Student: The target is the DUF3284 domain-containing protein from Allobaculum stercoricanis.

Target sequence: MQIEVNEVLNVSPEDFYDYMIDTIIEQIEIDLDVQLNREDIKTGYTHRVRSVDQKSGKTTRTRYTIKDAKRPERFVVVFSTAEHTTKVTYEFKPLENGTKTDFLYIMEKTYGDSALEPRGWRAKFSARTTRSRLLRSIKAAQKDCIAKLAEQEQEQEEQD

Starting minibinder: SMEEIMKFLEKLADKMSEEELDKELDELVKAFDEAIGISEKEEVRRFLNPEYFEELMDEVLNQ

Backbone model:
């Protein structure tokens, strides 16, 4: 399954890239009970997380691997389980003298056993609903990023 | 039921353009997420981890 989304964002590539990295760090710190800095989020970074499905009691182990971290242009990560591998590519191209971003998101999911891969209408439904949620998530992230930048500017003015 | 909703959508999808289908599914997903009470923090993080996208299909198929 492959999903591609392209959106124009009202934030610079640097700002949205850094927002994304900071959000990723926050989640990793919670999941692993560690402290990370932006410098730790680089090509070759890897960790494993274990999750337990409360309904089935099934344990899933996911390996998270950063394949490319080229600030502010590109971030590539791979999520690997026993059943599938998912590669996510984030690309950030400057628009309007670097005040906006041409943001490209690509998700490529590969199943180890083709019998696990959804087909027909289920595949269409899964891909389309995932795309819809992805678009809303990116727009929510942009809004949160803009709000945090405005808050940061207000704090600087109060100090002055 | 969810099986009845999926069967209905499948019939409609055969008669709809790609754009019409995307619009209807977007509305369905929005209504579903609102009904389960997705937090703002949760919504912001979904594009960062593809595992967050499987829950709708699982809930639809496991009813």

All structures and binding effects here are computed estimates that experiments would have to confirm.

Is this binder improved by M6K, E24N and V29Q?

Tutor: It appears not; predicted binding worsens. The binder's Met6 lies against the target's Trp121 and Phe125, and lysine gives up both. Gln29 keeps valine's contacts with target Thr129 and Ser132 but loses Arg133, while position 24 makes no lasting contact either way. Lost nonpolar packing is the likely cost. We keep the parent sequence, which changes only when a mutant beats it.

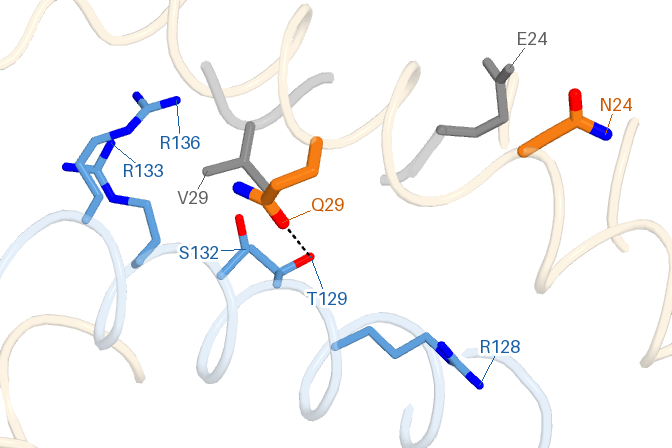
V29Q and E24N, with target Thr129, Ser132 and Arg133; old side chains are gray, new ones orange and target residues blue. Each close-up shows one of several predicted models, with close polar atoms joined by dashes; some don't hold up in repeat predictions, and the text doesn't count them.

Student: Does the E18Y, L28W mutant gain or lose affinity?

Tutor: Neither, by prediction. Tyr18 gives up a salt bridge to the target's Arg128, but the binder's Asp26 forms one, perhaps compensating. Trp28 rests on target Phe125 as leucine does, so the larger ring finds no new partner.

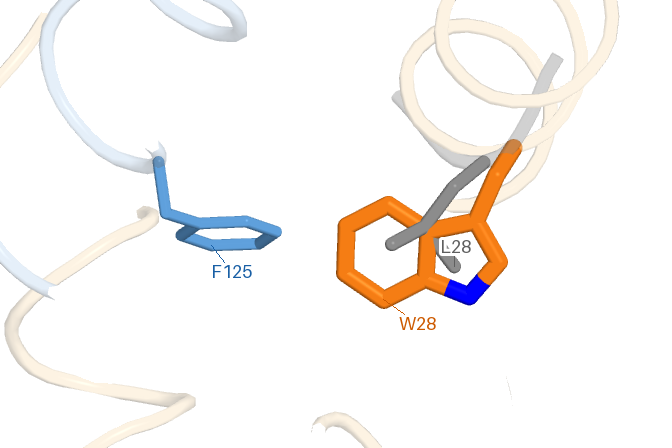
L28W with target Phe125.

Student: Are M6R, E10Q and E55M likely to reinforce the interaction?

Tutor: No, they likely undermine it. Arg6 loses the target's Trp121 and Phe125, Gln10 also leaves Trp121, and position 55 still only grazes target Arg133. As with lysine, a charged residue at 6 seems a poor substitute for methionine against aromatic rings, though neither mutant isolates it.

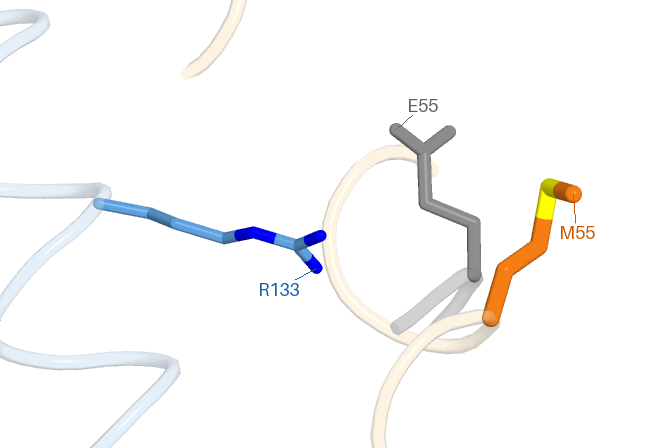
E55M with target Arg133.

Student: Do R46S, N49L and P50F improve the binder?

Tutor: It appears not; modelled binding weakens. Ser46 keeps a backbone hydrogen bond to the target's Ser137 but leaves Arg133. Leu49 moves from target Phe79 to Gln27, and Phe50 trades Phe79 and Val88 for Met107 and Thr130. The compact asparagine and proline, where the binder's fourth helix begins, may fit the target's strands better.

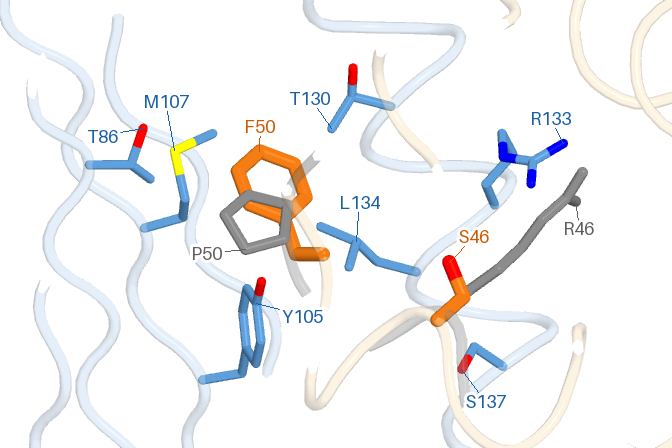
P50F and R46S, with target Thr86, Met107, Thr130 and Ser137.

Student: Which way does affinity move with L48I and L61M?

Tutor: It is predicted to rise, so this becomes the parent sequence. Ile48 keeps the target's Thr23 and Ile24 but releases Met20 and Tyr90, and Met61 touches target Arg122 more lightly than leucine. Isoleucine's branching might fit better, but these thinner contacts don't explain the gain.

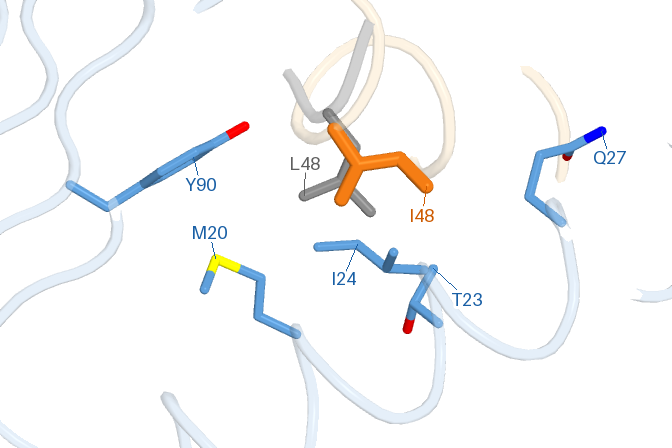
L48I with target Met20, Thr23, Ile24 and Tyr90.

Student: Should L9Q, L25F and M61W strengthen the interaction?

Tutor: No, they likely weaken it. Phe25 adds the target's Thr129 to leucine's contacts, Trp61 reaches target Phe125, and position 9 still just brushes Trp121. However, the binder's Leu21 leaves Trp121, and its Phe47 loses a backbone hydrogen bond to target Ser137. The bulky rings may shift the binder's seating.

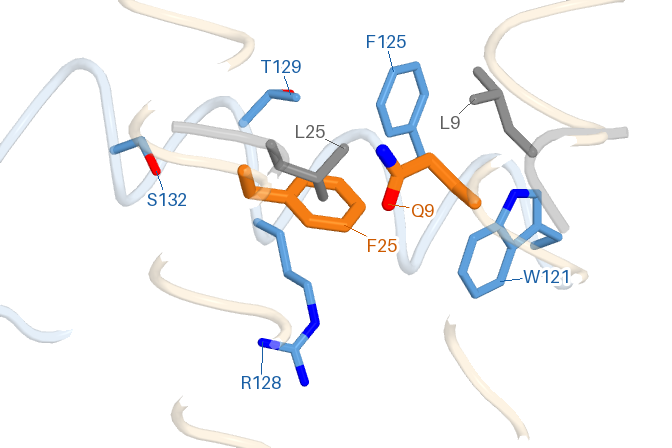
L25F and L9Q, with target Trp121, Phe125, Arg128 and Thr129.

Student: Is the binder better with E10K and L56Y?

Tutor: Apparently not; computed binding worsens. Lys10 lies on the target's Trp121 just as glutamate does. Tyr56 retains target Arg133 but loses Thr129, and the binder's Phe47 again loses its bond to Ser137. Leucine may suit that helical surface better than a long ring.

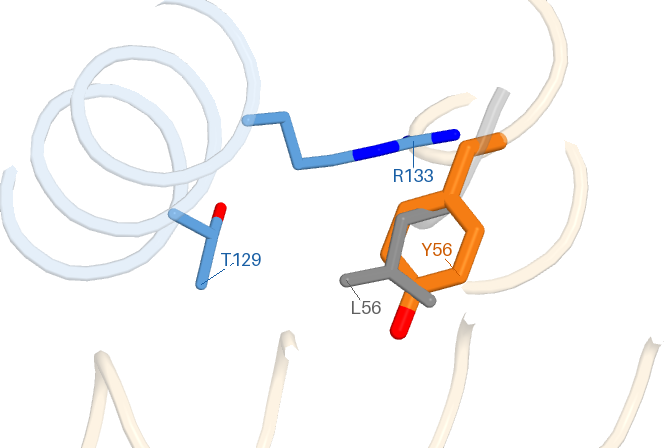
L56Y with target Thr129 and Arg133.

Student: Do R46S and Y52F raise or lower affinity?

Tutor: Predicted affinity stays about level. Serine removes a positive charge near the target's Arg133 but also the packing against it, and these effects may cancel. Phe52 loses tyrosine's faint contact with target Gln27. This points to N49L or P50F as the trouble in the earlier R46S mutant.

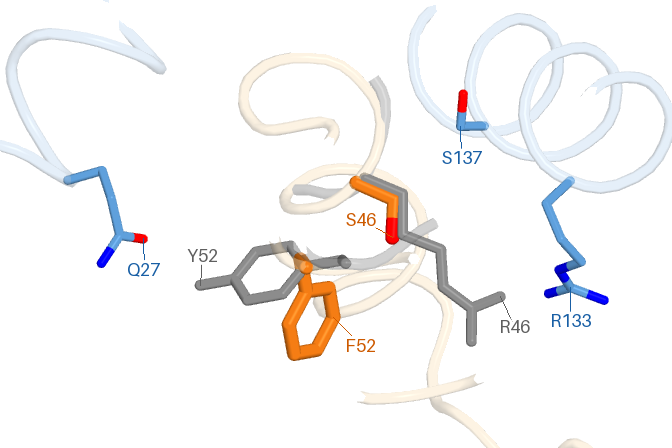
R46S and Y52F, with target Gln27, Arg133 and Ser137.

Student: Are L9A and Q63Y likely to reinforce binding?

Tutor: No, they likely undermine it. Position 9 only skims the target's Trp121 before and after, and position 63 has no stable contact. Yet the binder's Ala13 and Leu21 both lose Trp121, so Leu9 may help hold its neighbors in place.

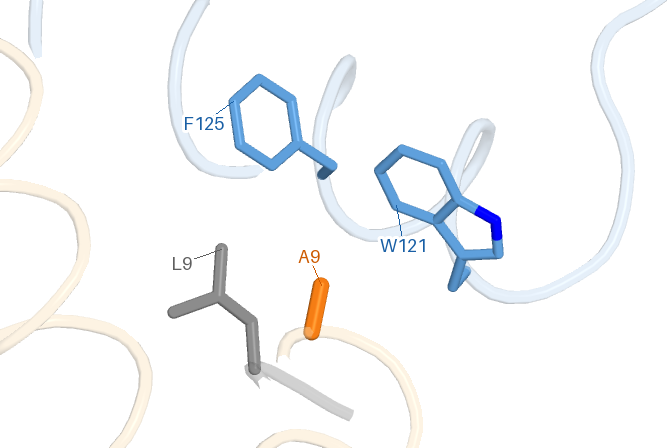
L9A with target Trp121 and Phe125.

Student: Do L9V and E54D make a better binder?

Tutor: It appears not; predicted binding declines. Val9 gains packing on the target's Trp121 and Phe125, and Asp54 gains a salt bridge to target Lys109, while the binder's Glu18 loses one to Lys124. The contacts don't readily explain the decline, although every mutant replacing Leu9 has fared worse.

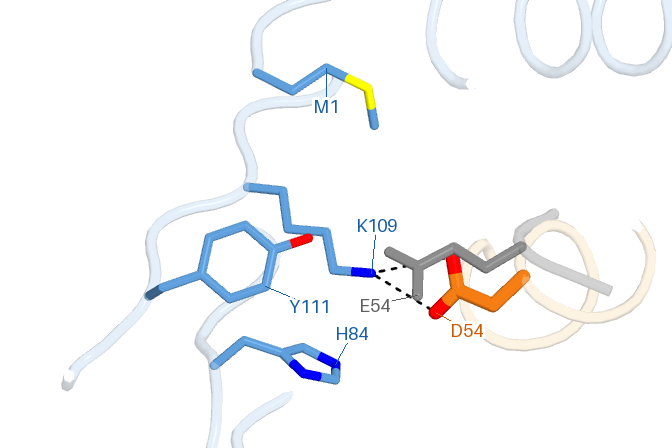
E54D with target His84, Lys109 and Tyr111.

Student: Does the F32A, F53W mutant gain or lose affinity?

Tutor: It loses a great deal in the prediction. The binder's Phe53 sits against the target's Thr130, Arg133 and Leu134, whereas tryptophan keeps only Arg133. Ala32 loses a light touch on that arginine, and backbone hydrogen bonds to target Ser137 disappear. Tryptophan may be too large here, and removing Phe32 may loosen the binder's core.

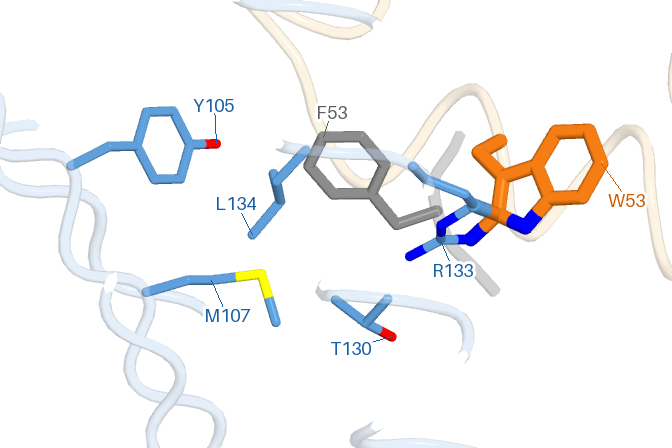
F53W with target Thr130, Arg133 and Leu134.

Student: Would E54F, L56I and M57L strengthen the interaction?

Tutor: No, they likely weaken it. Phe54 gains a backbone hydrogen bond to the target's Arg133, but Ile56 loses target Thr129, Leu57 loses Arg122, and backbone bonds to Ser137 go too. Both replacements for Leu56 drop Thr129, suggesting that leucine's particular shape matters.

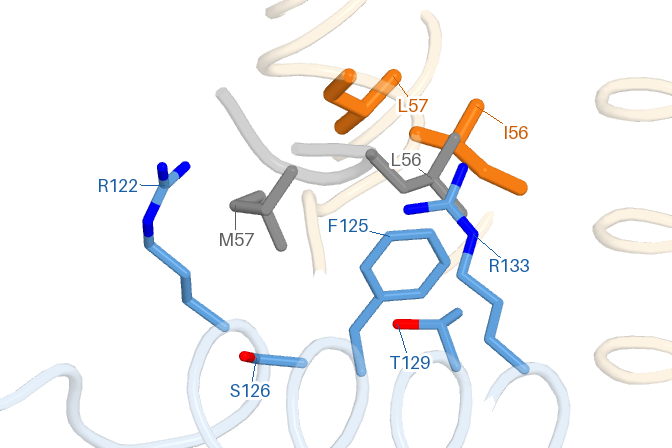
L56I and M57L, with target Arg122, Phe125, Thr129 and Arg133.

Student: Is the binder improved by I38L, R46I and Y52V?

Tutor: It appears so in the model, and all three join the parent sequence. Leu38 newly reaches the target's Arg133, and Ile46 lies against Arg133 and Ser137. Val52 gives up a faint contact with target Gln27. Like serine, isoleucine removes the repelling charge at 46, but it also preserves packing. That is a plausible reason, though the mutations aren't separated.

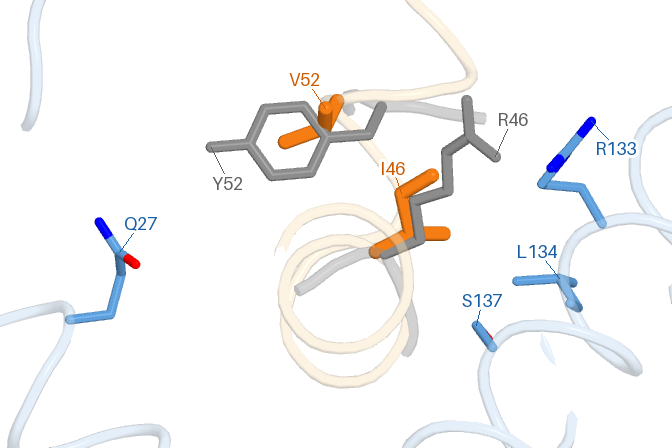
R46I and Y52V, with target Gln27, Arg133 and Ser137.

Student: What happens to affinity with L21D and M57Y?

Tutor: It is predicted to rise, making this the parent sequence. Tyr57 leaves methionine's partners, the target's Phe125, Ser126 and Thr129, to pack on Trp121 and hydrogen-bond to it. Asp21 leaves Trp121 and grazes target Arg128, while the binder's Asp14 gains a salt bridge to Lys124. Tyrosine may suit tryptophan because it offers both a ring and a polar tip.

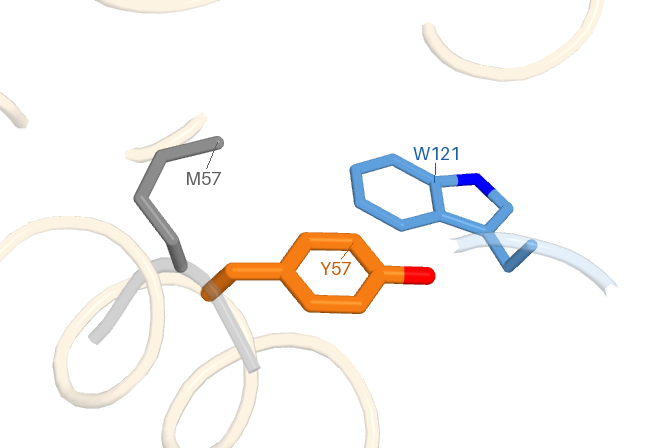
M57Y with target Trp121, the old binder laid onto the new pose.

Student: Are V29K and E55K likely to reinforce the interaction?

Tutor: No, they likely undermine it severely. Lys29 loses valine's contacts with the target's Ser132 and Arg133 and lies against Arg128 and Thr129. The binder's Lys55 only brushes target Ser51. Added positive charge probably suits this arginine-rich helix poorly, and the earlier loss with neutral Gln29 hints that valine's compact shape matters too.

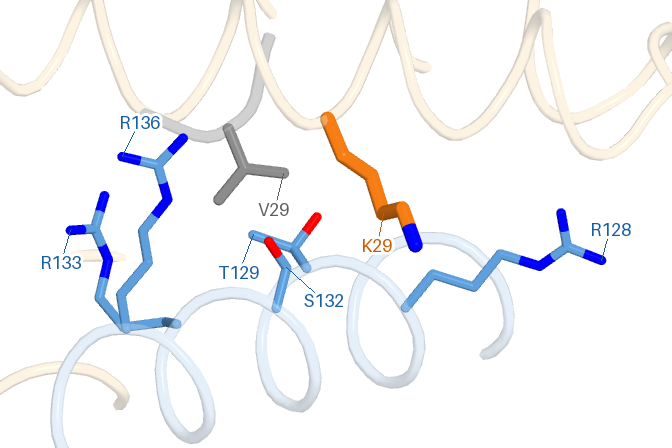
V29K with target Arg128, Thr129, Ser132 and Arg133.

Student: Do D21L and V44I improve the binder?

Tutor: It appears not; predicted binding hardly changes. Leu21 regains the target's Trp121, and Ile44 adds target Asp144 to valine's contact with Ala140. Since undoing L21D shows no clear cost, M57Y probably supplied the earlier gain, unless V44I is compensating.

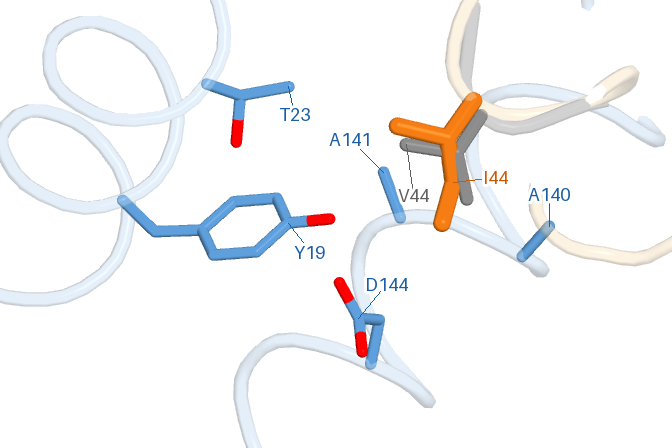
V44I with target Ala140, Ala141 and Asp144.

Student: Is affinity gained or lost with E19D and L25P?

Tutor: The prediction is a large loss. Asp19 drops a backbone hydrogen bond to the target's Arg128. Leu25 rests on target Arg128 and Thr129, but proline scarcely reaches the arginine, and the binder's Asp22 loses its salt bridge there. Proline lacks a backbone NH and may distort the binder's second helix.

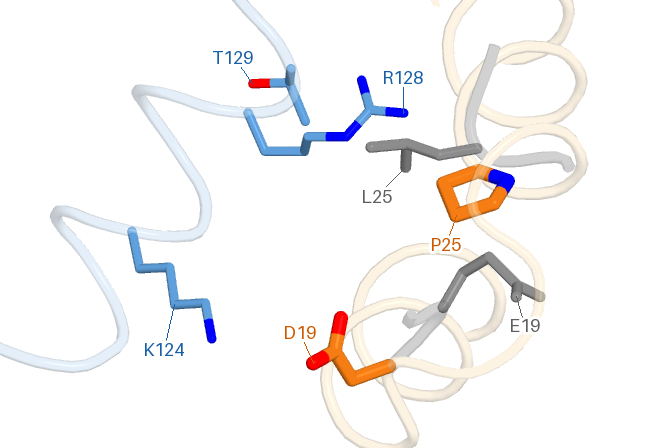
L25P and E19D, with target Lys124, Arg128 and Thr129.

Student: Should I36V and V44I strengthen the interaction?

Tutor: No, they likely leave it as is. Position 36 stays clear of the target, and Ile44 again adds target Asp144. Backbone hydrogen bonds to target Ser137 return without evident benefit. V44I thus looks neutral, which supports crediting Tyr57 earlier.

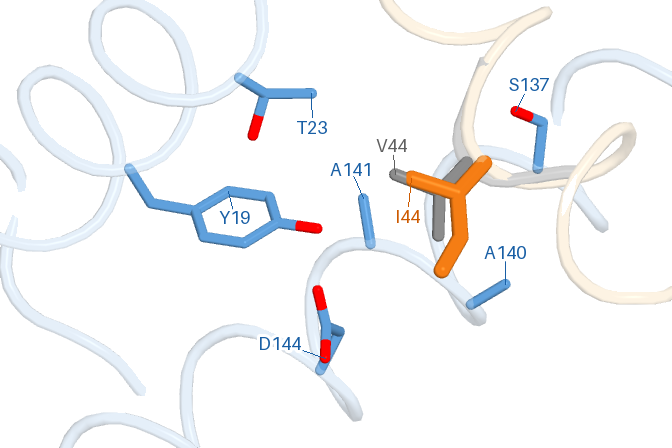
V44I with target Ser137, Ala140 and Asp144.

Student: Is the binder improved by E51N and Y57E?

Tutor: It appears not; predicted binding falls sharply. The binder's Glu51 packs on the target's Phe79 and His84, hydrogen-bonds to His84 and Thr86, and forms a salt bridge with Lys109. Shorter, uncharged asparagine keeps only hydrogen bonds to Thr86 and Lys109. Glu57 abandons target Trp121. Either loss could be responsible.

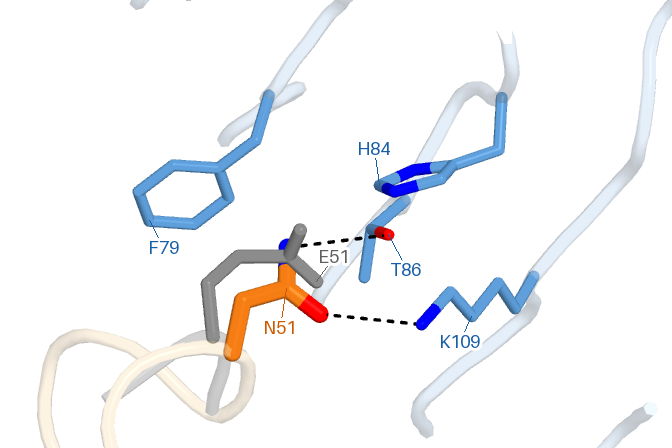
E51N with target Phe79, His84, Thr86 and Lys109.

Student: Which design is best overall, and what does this target want?

Tutor: The best carries L21D, I38L, R46I, L48I, Y52V, M57Y and L61M. It is predicted to bind far better than the starting design, with a confidently modelled interface.

Final sequence: SMEEIMKFLEKLADKMSEEEDDKELDELVKAFDEAIGLSEKEEVRIFINPEVFEELYDEVMNQ

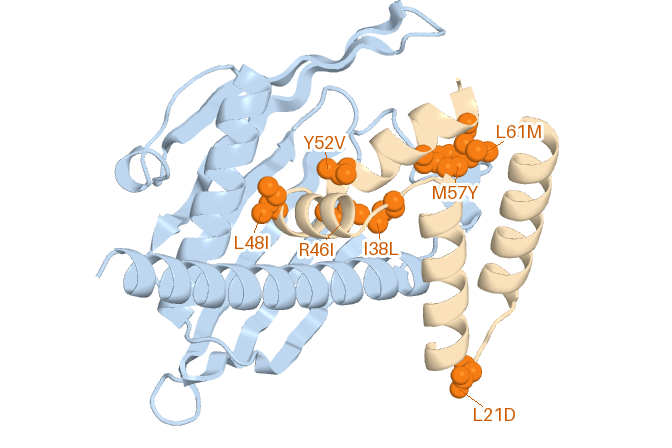
The final complex, with the target pale blue, the binder pale orange and side chains changed from the start as orange spheres.

The predictions favor a nonpolar center. The binder's Phe47, never mutated, nestles among target residues including Phe16, Met20, Tyr90, Phe103 and Ile138. Beside it, the binder's Ile48 covers target Thr23 and Ile24, and its Asn49 and Pro50 meet Phe79.

Along the target's helix from Trp121 to Ser137, they favor aliphatic binder residues at 25, 29 and 46, phenylalanine at 32 and 53, and tyrosine at 57. Acidic residues complement the target's positive charges: binder Asp22 pairs with Arg128, Asp33 with Arg133 and Arg136, and Glu51 with Lys109 on the strands.

They disfavor positive charge at binder positions 6 and 29, proline at 25, larger rings at 50 and 53, and replacing Leu9 or Leu56. Because the mutations come in groups, each preference remains an inference.